A tryptophan on a loop of bacterial acylphosphatase lay at the centre of the site covered by this antibody Fv, with leucines and charged residues nearby. All structures and binding effects described here were computed, and only experiments could confirm them.

Target sequence: MKLAEILVTGKVQGVWFRDFVKKNADVLNINGWVKNNNNGTVSITVEGKEKEIDRLIDKIKIGSLLSKVENVEVNWQPCFNKYNSFKIIR

Starting Fv: VH: QVQLVQSGAEVKKPGASVKLSCKASGFTIIDYGISWVRQAPGQGLEWMGEIIPGIDLLNYAQKFQGRVTITADTSTSTAYMELSSLRSEDTAVYYCARSDDDDGGDDGKDSGRAFDSWGQGTLVTVSS VL: DIQMTQSPSSLSASVGDKVTITCHASQGIDDYLAWYQQKPGKAPKPLIYASSNLYSGVPSRFSGGGSGADYTLTISSLQPEDFATYYCQQTLEAPYTFGQGTKVEIK

The two are predicted to dock like this:
């Protein structure tokens, strides 16, 4: 079990990106949250098995159909099991 | 001009299925979410489910899970809703409604899943 | 599921009256609330999103307010075209539930 803090840069707001991330996190049984930032980026925090988080990151790099993902920064952290679901924070 | 134009009224017998269409003009549905909402005679509005074609997302209200199927044809910009095993209590006007992923719209406020455009509605009557 | 309860279920009013309709959510919904106007035989018309934001073309006599679980729609001076049924909707999470409606009738 690991935690990843993820920052996504590009055309990633107003393109169903948060809903895309939640759908994929739920399929992979990953908990955490996704949020649009005021500067146009998207922040994601996830807890789960490292292999499943890597699969989610691969999906994030592809992005939703209307998105254009330019950069994905990943910061790995120890997991404290803080989350029991995946939520869109608005 | 944004428009959702729905298929015409249907009369069905109990146990049948109905498939309704919702054609978008002035926008393409790949960019938006389409929800289906029904209203029984003299009753309020009831959300049935949604499709977001751009991310292959489908959500159904639990009450309709197993009986409702929502699809979209992005090449014709048309959404569909099929309801099976019809009962008399399924008699209602069925609306399609559009939502966008608004992260700051007109005033910088996220609208969530608010509906900014509605179809004219389709009456489905289920009678024996 | 988040239940939405409107009050009152109906009201009678005269042209020029101030009308207030309330909407209560079974949990906090963080201003993710919309209002719709519906006239007989017509589709709902969007009025307000995000608790207080008017859609383009909606008259300024309409206003929305509230926070947490409790929200209001206010019509400052009722006009003949405002006699309709009004619905609130929580827009936070699926299923995106509606209030039962408030019918505003001519007195």
């Amino acid at each position: 079990m690991k935690l990843a803090e993820i920052l996504v840069t590009g055309k990633v707001q107003g393109v169903w990106f948060r809903d895309f991330v939640k759908k994929n996190a739920d399929v992979l049984n990953i908990n955490g949250w996704v949020k649009n930032n005021n500067n146009g980026t998207v922040s994601i925090t996830v807890e789960g098995k490292e292999k499943e988080i890597d699969r989610l990151i691969d999906k994030i790099k592809i992005g939703s159909l209307l998105s254009k993902v330019e950069n994905v920064e990943v910061n790995w952290q120890p997991c404290f099991n803080k989350y029991n679901s995946f939520k869109i924070i608005r | 001009q944004v428009q959702l134009v729905q298929s015409g009224a249907e009369v069905k017998k109990p146990g049948a299925s109905v498939k309704l269409s919702c054609k978008a003009s002035g926008f393409t549905i790949i960019d938006y979410g389409i929800s289906w909402v029904r209203q029984a005679p003299g009753q309020g509005l009831e959300w049935m489910g949604e499709i977001i074609p751009g991310i292959d997302l489908l959500n159904y209200a639990q009450k309709f899970q197993g009986r409702v199927t929502i699809t979209a044809d992005t090449s014709t910009s048309t959404a569909y809703m099929e309801l099976s095993s019809l009962r008399s209590e399924d008699t209602a006007v069925y609306y399609c409604a559009r939502s966008d992923d608004d992260d700051g719209g007109d005033d910088g406020k996220d609208s969530g899943r608010a509906f900014d455009s509605w179809g004219q509605g389709t009456l489905v009557t289920v009678s024996s | 599921d988040i239940q939405m309860t409107q009050s009152p279920s109906s009201l009678s009013a005269s042209v020029g009256d101030k009308v207030t309709i309330t909407c209560h959510a079974s949990q906090g919904i963080d201003d993710y609330l919309a209002w719709y106007q519906q006239k007989p035989g017509k589709a709902p018309k969007p009025l307000i999103y995000a608790s207080s934001n008017l859609y383009s073309g909606v008259p300024s006599r309409f206003s929305g307010g509230g926070s947490g679980a409790d929200y209001t729609l206010t019509i400052s001076s009722l006009q003949p075209e405002d006699f309709a049924t009004y619905y609130c909707q929580q827009t936070l999470e699926a299923p995106y539930t509606f209030g039962q409606g408030t019918k505003v009738e001519i007195k």

Numbering is sequential along each chain rather than by an antibody scheme. Binder residues are marked HC (heavy chain) or LC (light chain), and unmarked residues belong to the target.

At the start, HC I52 and HC I55 rested against the tryptophan, W16, while HC D101 hydrogen-bonded to its backbone and paired with R18. Each mutant was built from, and compared with, the best design so far, called the incumbent.

## Mutant 1: HC 104

G to K at HC position 104 came out ahead in the prediction and was kept. The glycine had made no lasting contact. The lysine residue lay against N36, hydrogen-bonded through its backbone to Q13 and reached the backbone of R90. These gains apparently outweighed the loss of the salt bridge between HC D110 and R90.

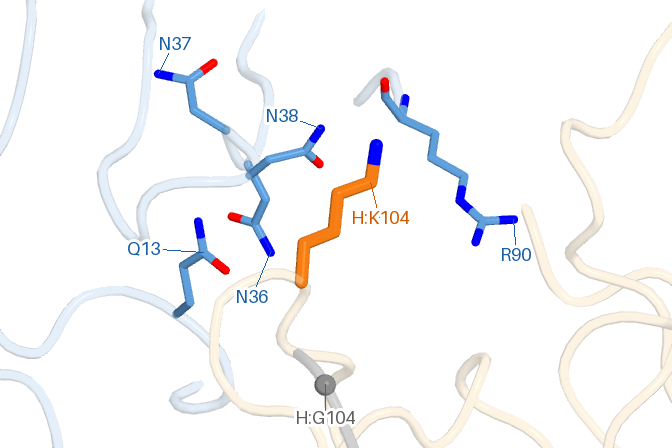
G to K at HC position 104, with the old residue in gray, the new in orange, and target Q13, N36 and R90 in blue. Dashes in these pictures mark polar contacts in a single prediction; only those that persist from model to model count as bonds in the text.

## Mutant 2: HC 31 and 110, LC 96

With D to E at HC positions 31 and 110, plus Y to W at LC position 96, predicted affinity rose, and all were carried forward. HC D110 had by then no stable contact, whereas the longer glutamate bridged to R18 and R90 and hydrogen-bonded to N36. HC E31 kept the aspartate's contacts, and LC 96 stayed off the target. Extra reach at HC 110 was the likeliest cause, though it was never tested alone.

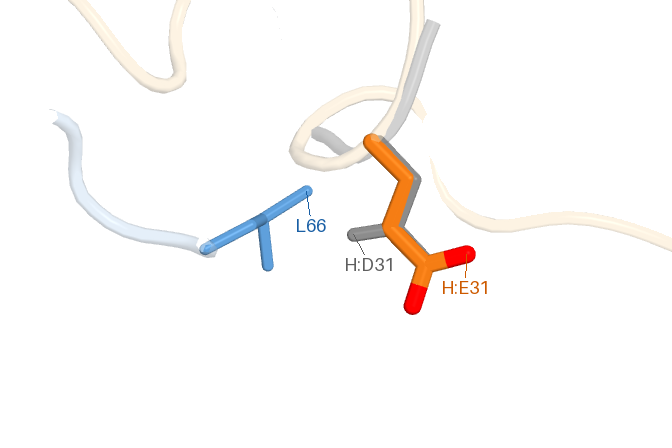
D to E at HC position 31, beside target L66.

## Mutant 3: HC 56 and 99, LC 32 and 92

D to T at HC position 56, S to Q at HC 99, Y to F at LC 32 and L to F at LC 92 were together far inferior by the score. Locally, little changed: HC Q99 leaned more on W16, and LC 92 lost a faint touch on R90. The damage may have been indirect, since HC E110 lost its salt bridge to R18 and HC I55 left S64.

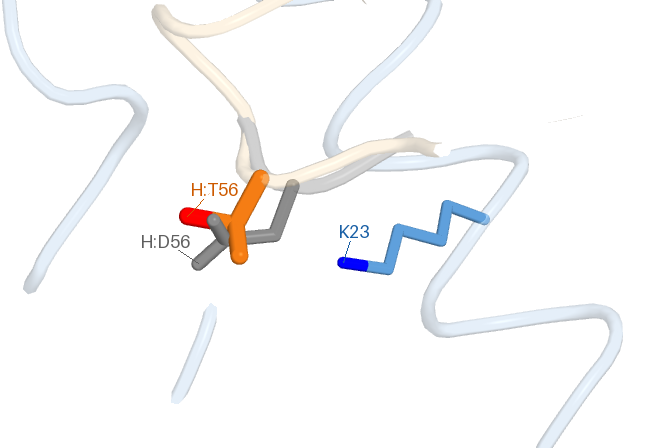
D to T at HC position 56, with target K23.

## Mutant 4: HC 52 and 55, LC 32

After I to V at HC position 52, I to M at HC 55 and Y to H at LC 32, predicted affinity fell sharply. Both new HC side chains still met W16, and LC H32 still met R90, but the methionine missed S64. HC D101 also lost its pairing with R18, suggesting that reshaping the hydrophobic patch may have disturbed nearby polar contacts.

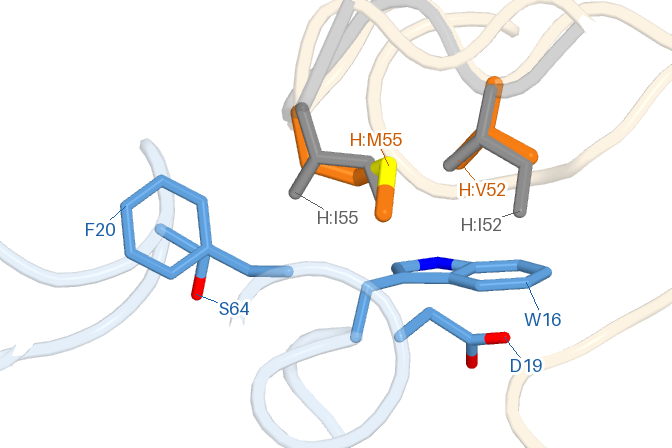
I to M at HC position 55 and I to V at HC 52, with target W16, D19, F20 and S64.

## Mutant 5: HC 32, 57, 99 and 101

This mutant combined Y to G at HC position 32, L to A at HC 57, S to A at HC 99 and D to N at HC 101, and it came out behind in the prediction. Asparagine matches aspartate in size but lacks its charge, and it lost the R18 salt bridge and the hydrogen bonds to the V15 and W16 backbone. That probably mattered, although HC A57 also largely let go of K23.

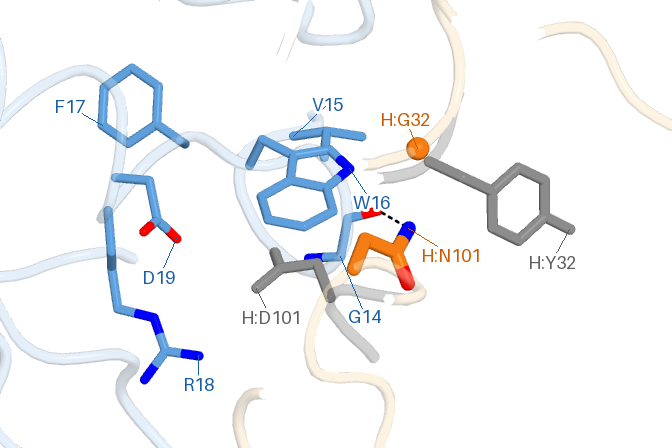
D to N at HC position 101 and Y to G at HC 32, with target G14 through D19.

## Mutant 6: HC 31, 100 and 101

E to V at HC position 31, D to Y at HC 100 and D to W at HC 101 left the design far behind in the prediction. The complex could not be modelled reliably, so its new contacts were unknown. On chemical grounds, tryptophan could not have replaced the salt bridge from HC D101 to R18.

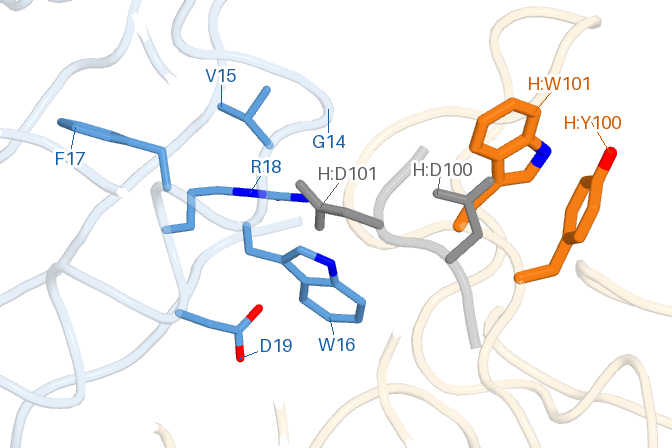
D to W at HC position 101 and D to Y at HC 100, with target G14 through D19.

## Mutant 7: HC 99, 100 and 101

S to N at HC position 99, D to R at HC 100 and D to Y at HC 101 proved far inferior by the score. HC 99 and HC 100 still only grazed W16. The tyrosine retained contact with G14 alone, giving up the aspartate's hydrogen bonds and salt bridge, which plausibly explained much of the drop.

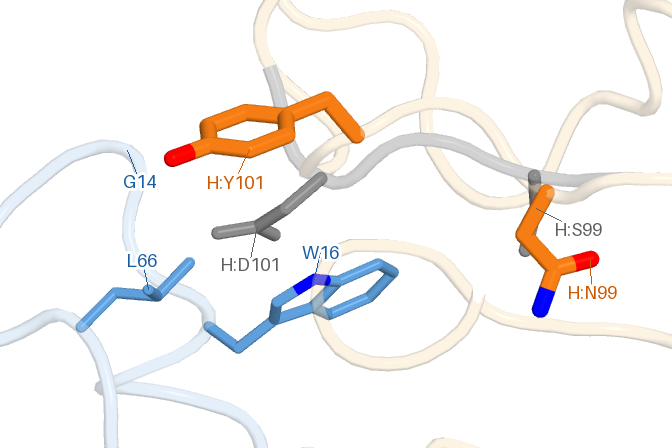
D to Y at HC position 101 and S to N at HC 99, with target G14, W16 and L66.

## Mutant 8: HC 100, 101 and 104

When D to I at HC position 100 and D to Y at HC 101 joined the reversion K to G at HC 104, predicted affinity fell steeply. This time the tyrosine spread over G14, V15, W16 and L66, yet that packing seemed a poor exchange for the aspartate's polar bonds. HC K104 had by then only brushed Q13, so the cost of removing it was unclear.

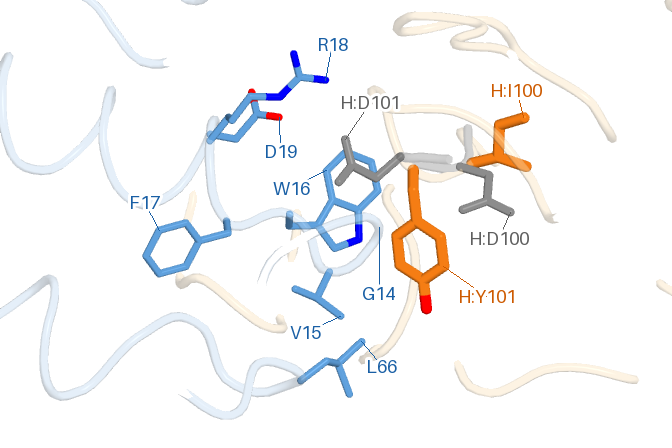
D to Y at HC position 101 and D to I at HC 100, with target G14 through D19 and L66.

## Mutant 9: HC 33, 52 and 99, LC 32

G to P at HC position 33, I to V at HC 52, S to K at HC 99 and Y to W at LC 32 came out far behind in the prediction. The replaced HC residues had all bordered W16, and LC Y32 had rested on R90. No trustworthy binding arrangement emerged, so contacts could not identify the cause.

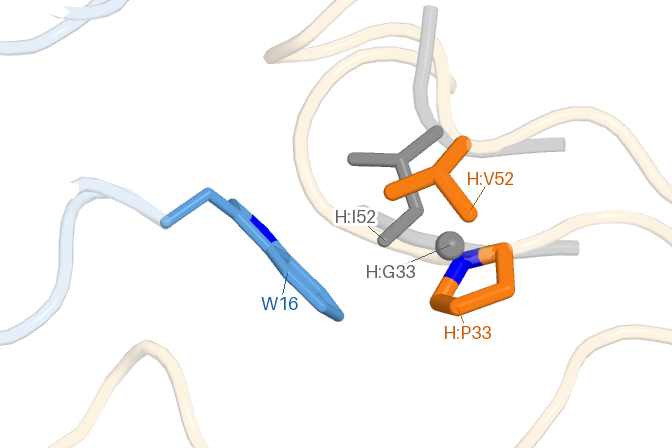
I to V at HC position 52 and G to P at HC 33, near target W16.

## Mutant 10: LC 31

D to G at LC position 31 left predicted affinity about level, and the incumbent stayed. Neither residue engaged the target steadily.

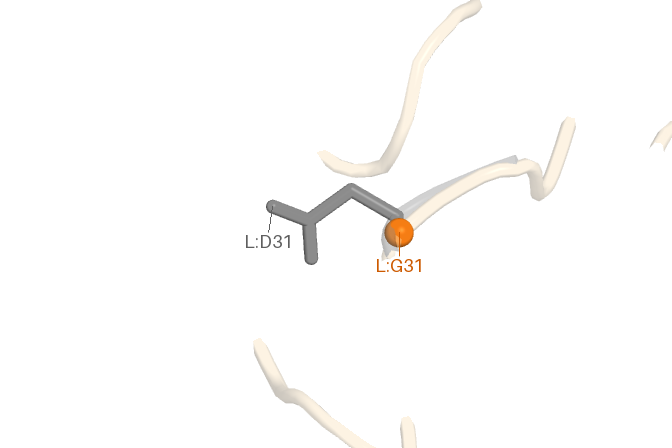
D to G at LC position 31, with no target residue near enough to draw.

## Mutant 11: HC 54, 56 and 99, LC 32

G to A at HC position 54, D to E at HC 56, S to A at HC 99 and Y to L at LC 32 were together superior by the score, giving a new incumbent. HC A54 preserved a hydrogen bond between its backbone and that of L65 and added contact with L66. The other substituted positions kept their partners, while HC E110 lost its hydrogen bond to N36. A methyl group meeting a leucine was a plausible source of the gain, but no mutant isolated it.

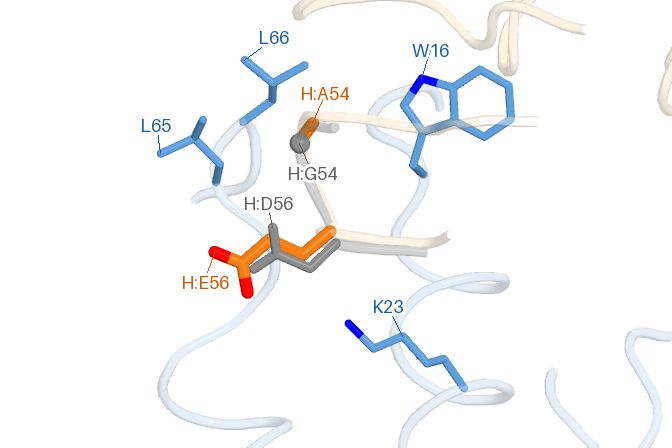
G to A at HC position 54 and D to E at HC 56, with target W16, K23, L65 and L66.

## Mutant 12: HC 112

With G to S at HC position 112, predicted affinity fell. The glycine had skimmed R90, while the serine found no stable partner. HC D102 traded G14 for R18 and R90, and HC E110 lost its R18 salt bridge, suggesting that the added side chain rearranged the loop unfavorably.

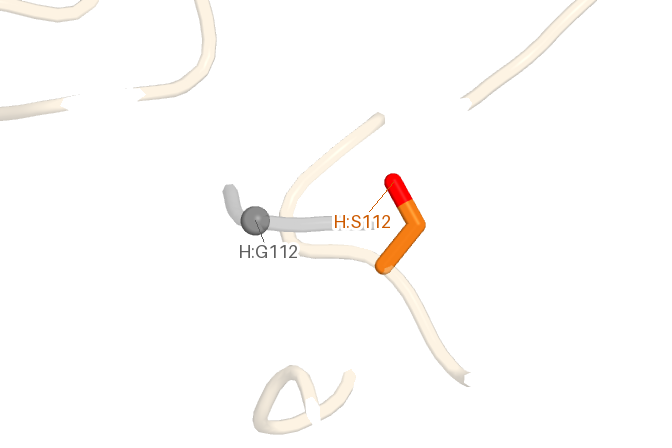
G to S at HC position 112, with no target residue near enough to draw.

## Mutant 13: LC 31

D to G at LC position 31, repeated on the newer incumbent, roughly tied in the prediction and was not kept. The position again made no lasting target contact.

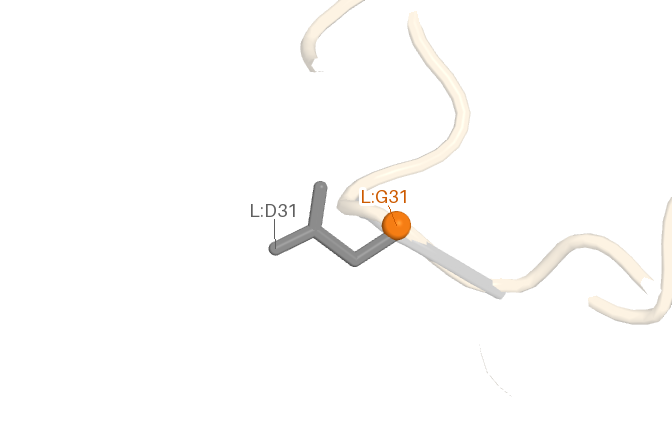
D to G at LC position 31, with no target residue in drawing range.

## Mutant 14: HC 33, 100 and 103

G to A at HC position 33, D to P at HC 100 and D to G at HC 103 were about even by the score, so the incumbent remained. HC A33 settled more closely against W16, and the other new residues touched the target only lightly. Lost contacts, including HC I55 with W16 and HC E31 with L66, may have cancelled any benefit.

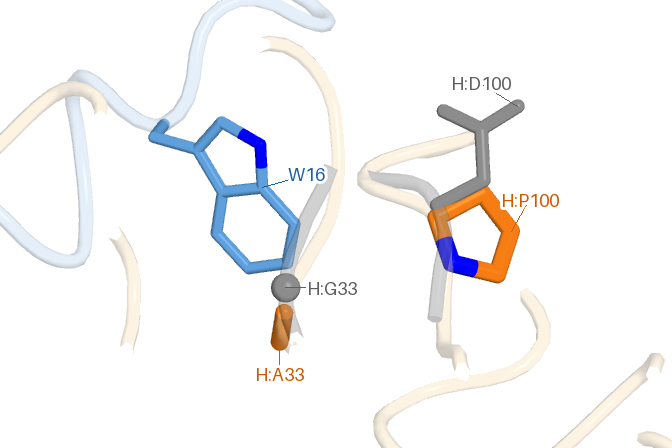
G to A at HC position 33 and D to P at HC 100, near target W16.

## Mutant 15: HC 33 and 58, LC 94

G to A at HC position 33, L to P at HC 58 and A to L at LC 94 left predicted affinity essentially unchanged and were not adopted. HC 58 and LC 94 stayed off the target. Again HC A33 gained W16 as HC I55 lost it, which looked more like an exchange of contacts than an addition.

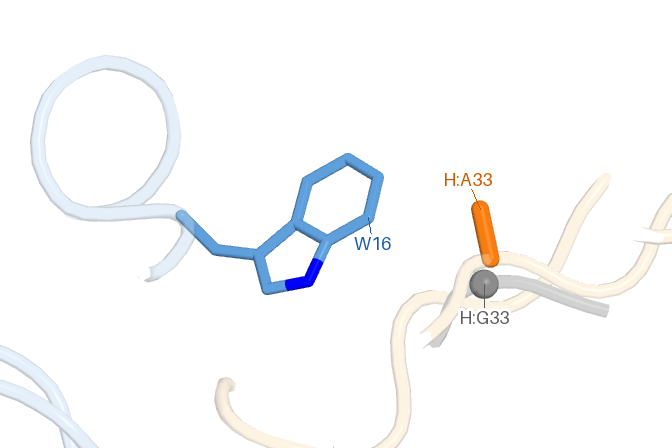
G to A at HC position 33, beside target W16.

## The resulting design

Mutant 11 was the best overall, far ahead of the start in the prediction. It carried E31, A54, E56, A99, K104 and E110 on the HC, and L32 and W96 on the LC.

Final Fv: VH: QVQLVQSGAEVKKPGASVKLSCKASGFTIIEYGISWVRQAPGQGLEWMGEIIPAIELLNYAQKFQGRVTITADTSTSTAYMELSSLRSEDTAVYYCARADDDDKGDDGKESGRAFDSWGQGTLVTVSS VL: DIQMTQSPSSLSASVGDKVTITCHASQGIDDLLAWYQQKPGKAPKPLIYASSNLYSGVPSRFSGGGSGADYTLTISSLQPEDFATYYCQQTLEAPWTFGQGTKVEIK

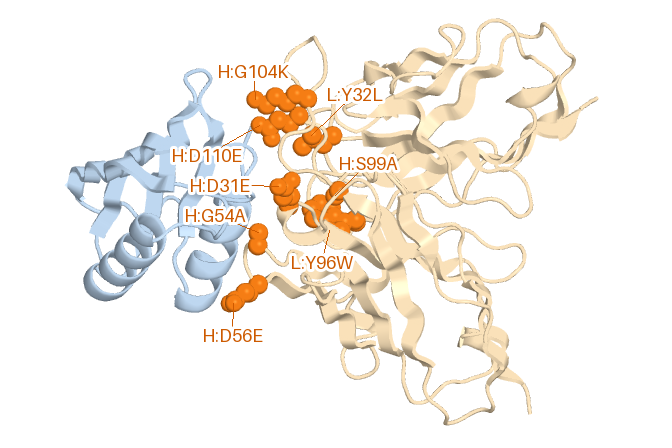
The final complex, with the target pale blue, the binder pale orange and side chains that differ from the start as orange spheres.

## What the target wanted

The predictions favored aliphatic side chains over the hydrophobic patch: HC I52 and HC I55 against W16, HC I30 against L65, and a small alanine at HC 54 beside L66. Leucine sufficed at LC 32 against R90.

Around that patch, they favored complementary charges. Aspartate at HC 101 held both the V15 and W16 backbone and R18, while glutamate at HC 110 reached R18 and R90. HC R113 paired with D19, and LC E93 with K87. Lysine was preferred to glycine at HC 104, and glycine to serine at HC 112.

The predictions argued against neutral or aromatic replacements for HC D101, as every such mutant fell behind, though always with other substitutions present. Mutants that broke a salt bridge to R18 also fared poorly, and extra packing on W16 from HC 33 or HC 99 came with no net gain.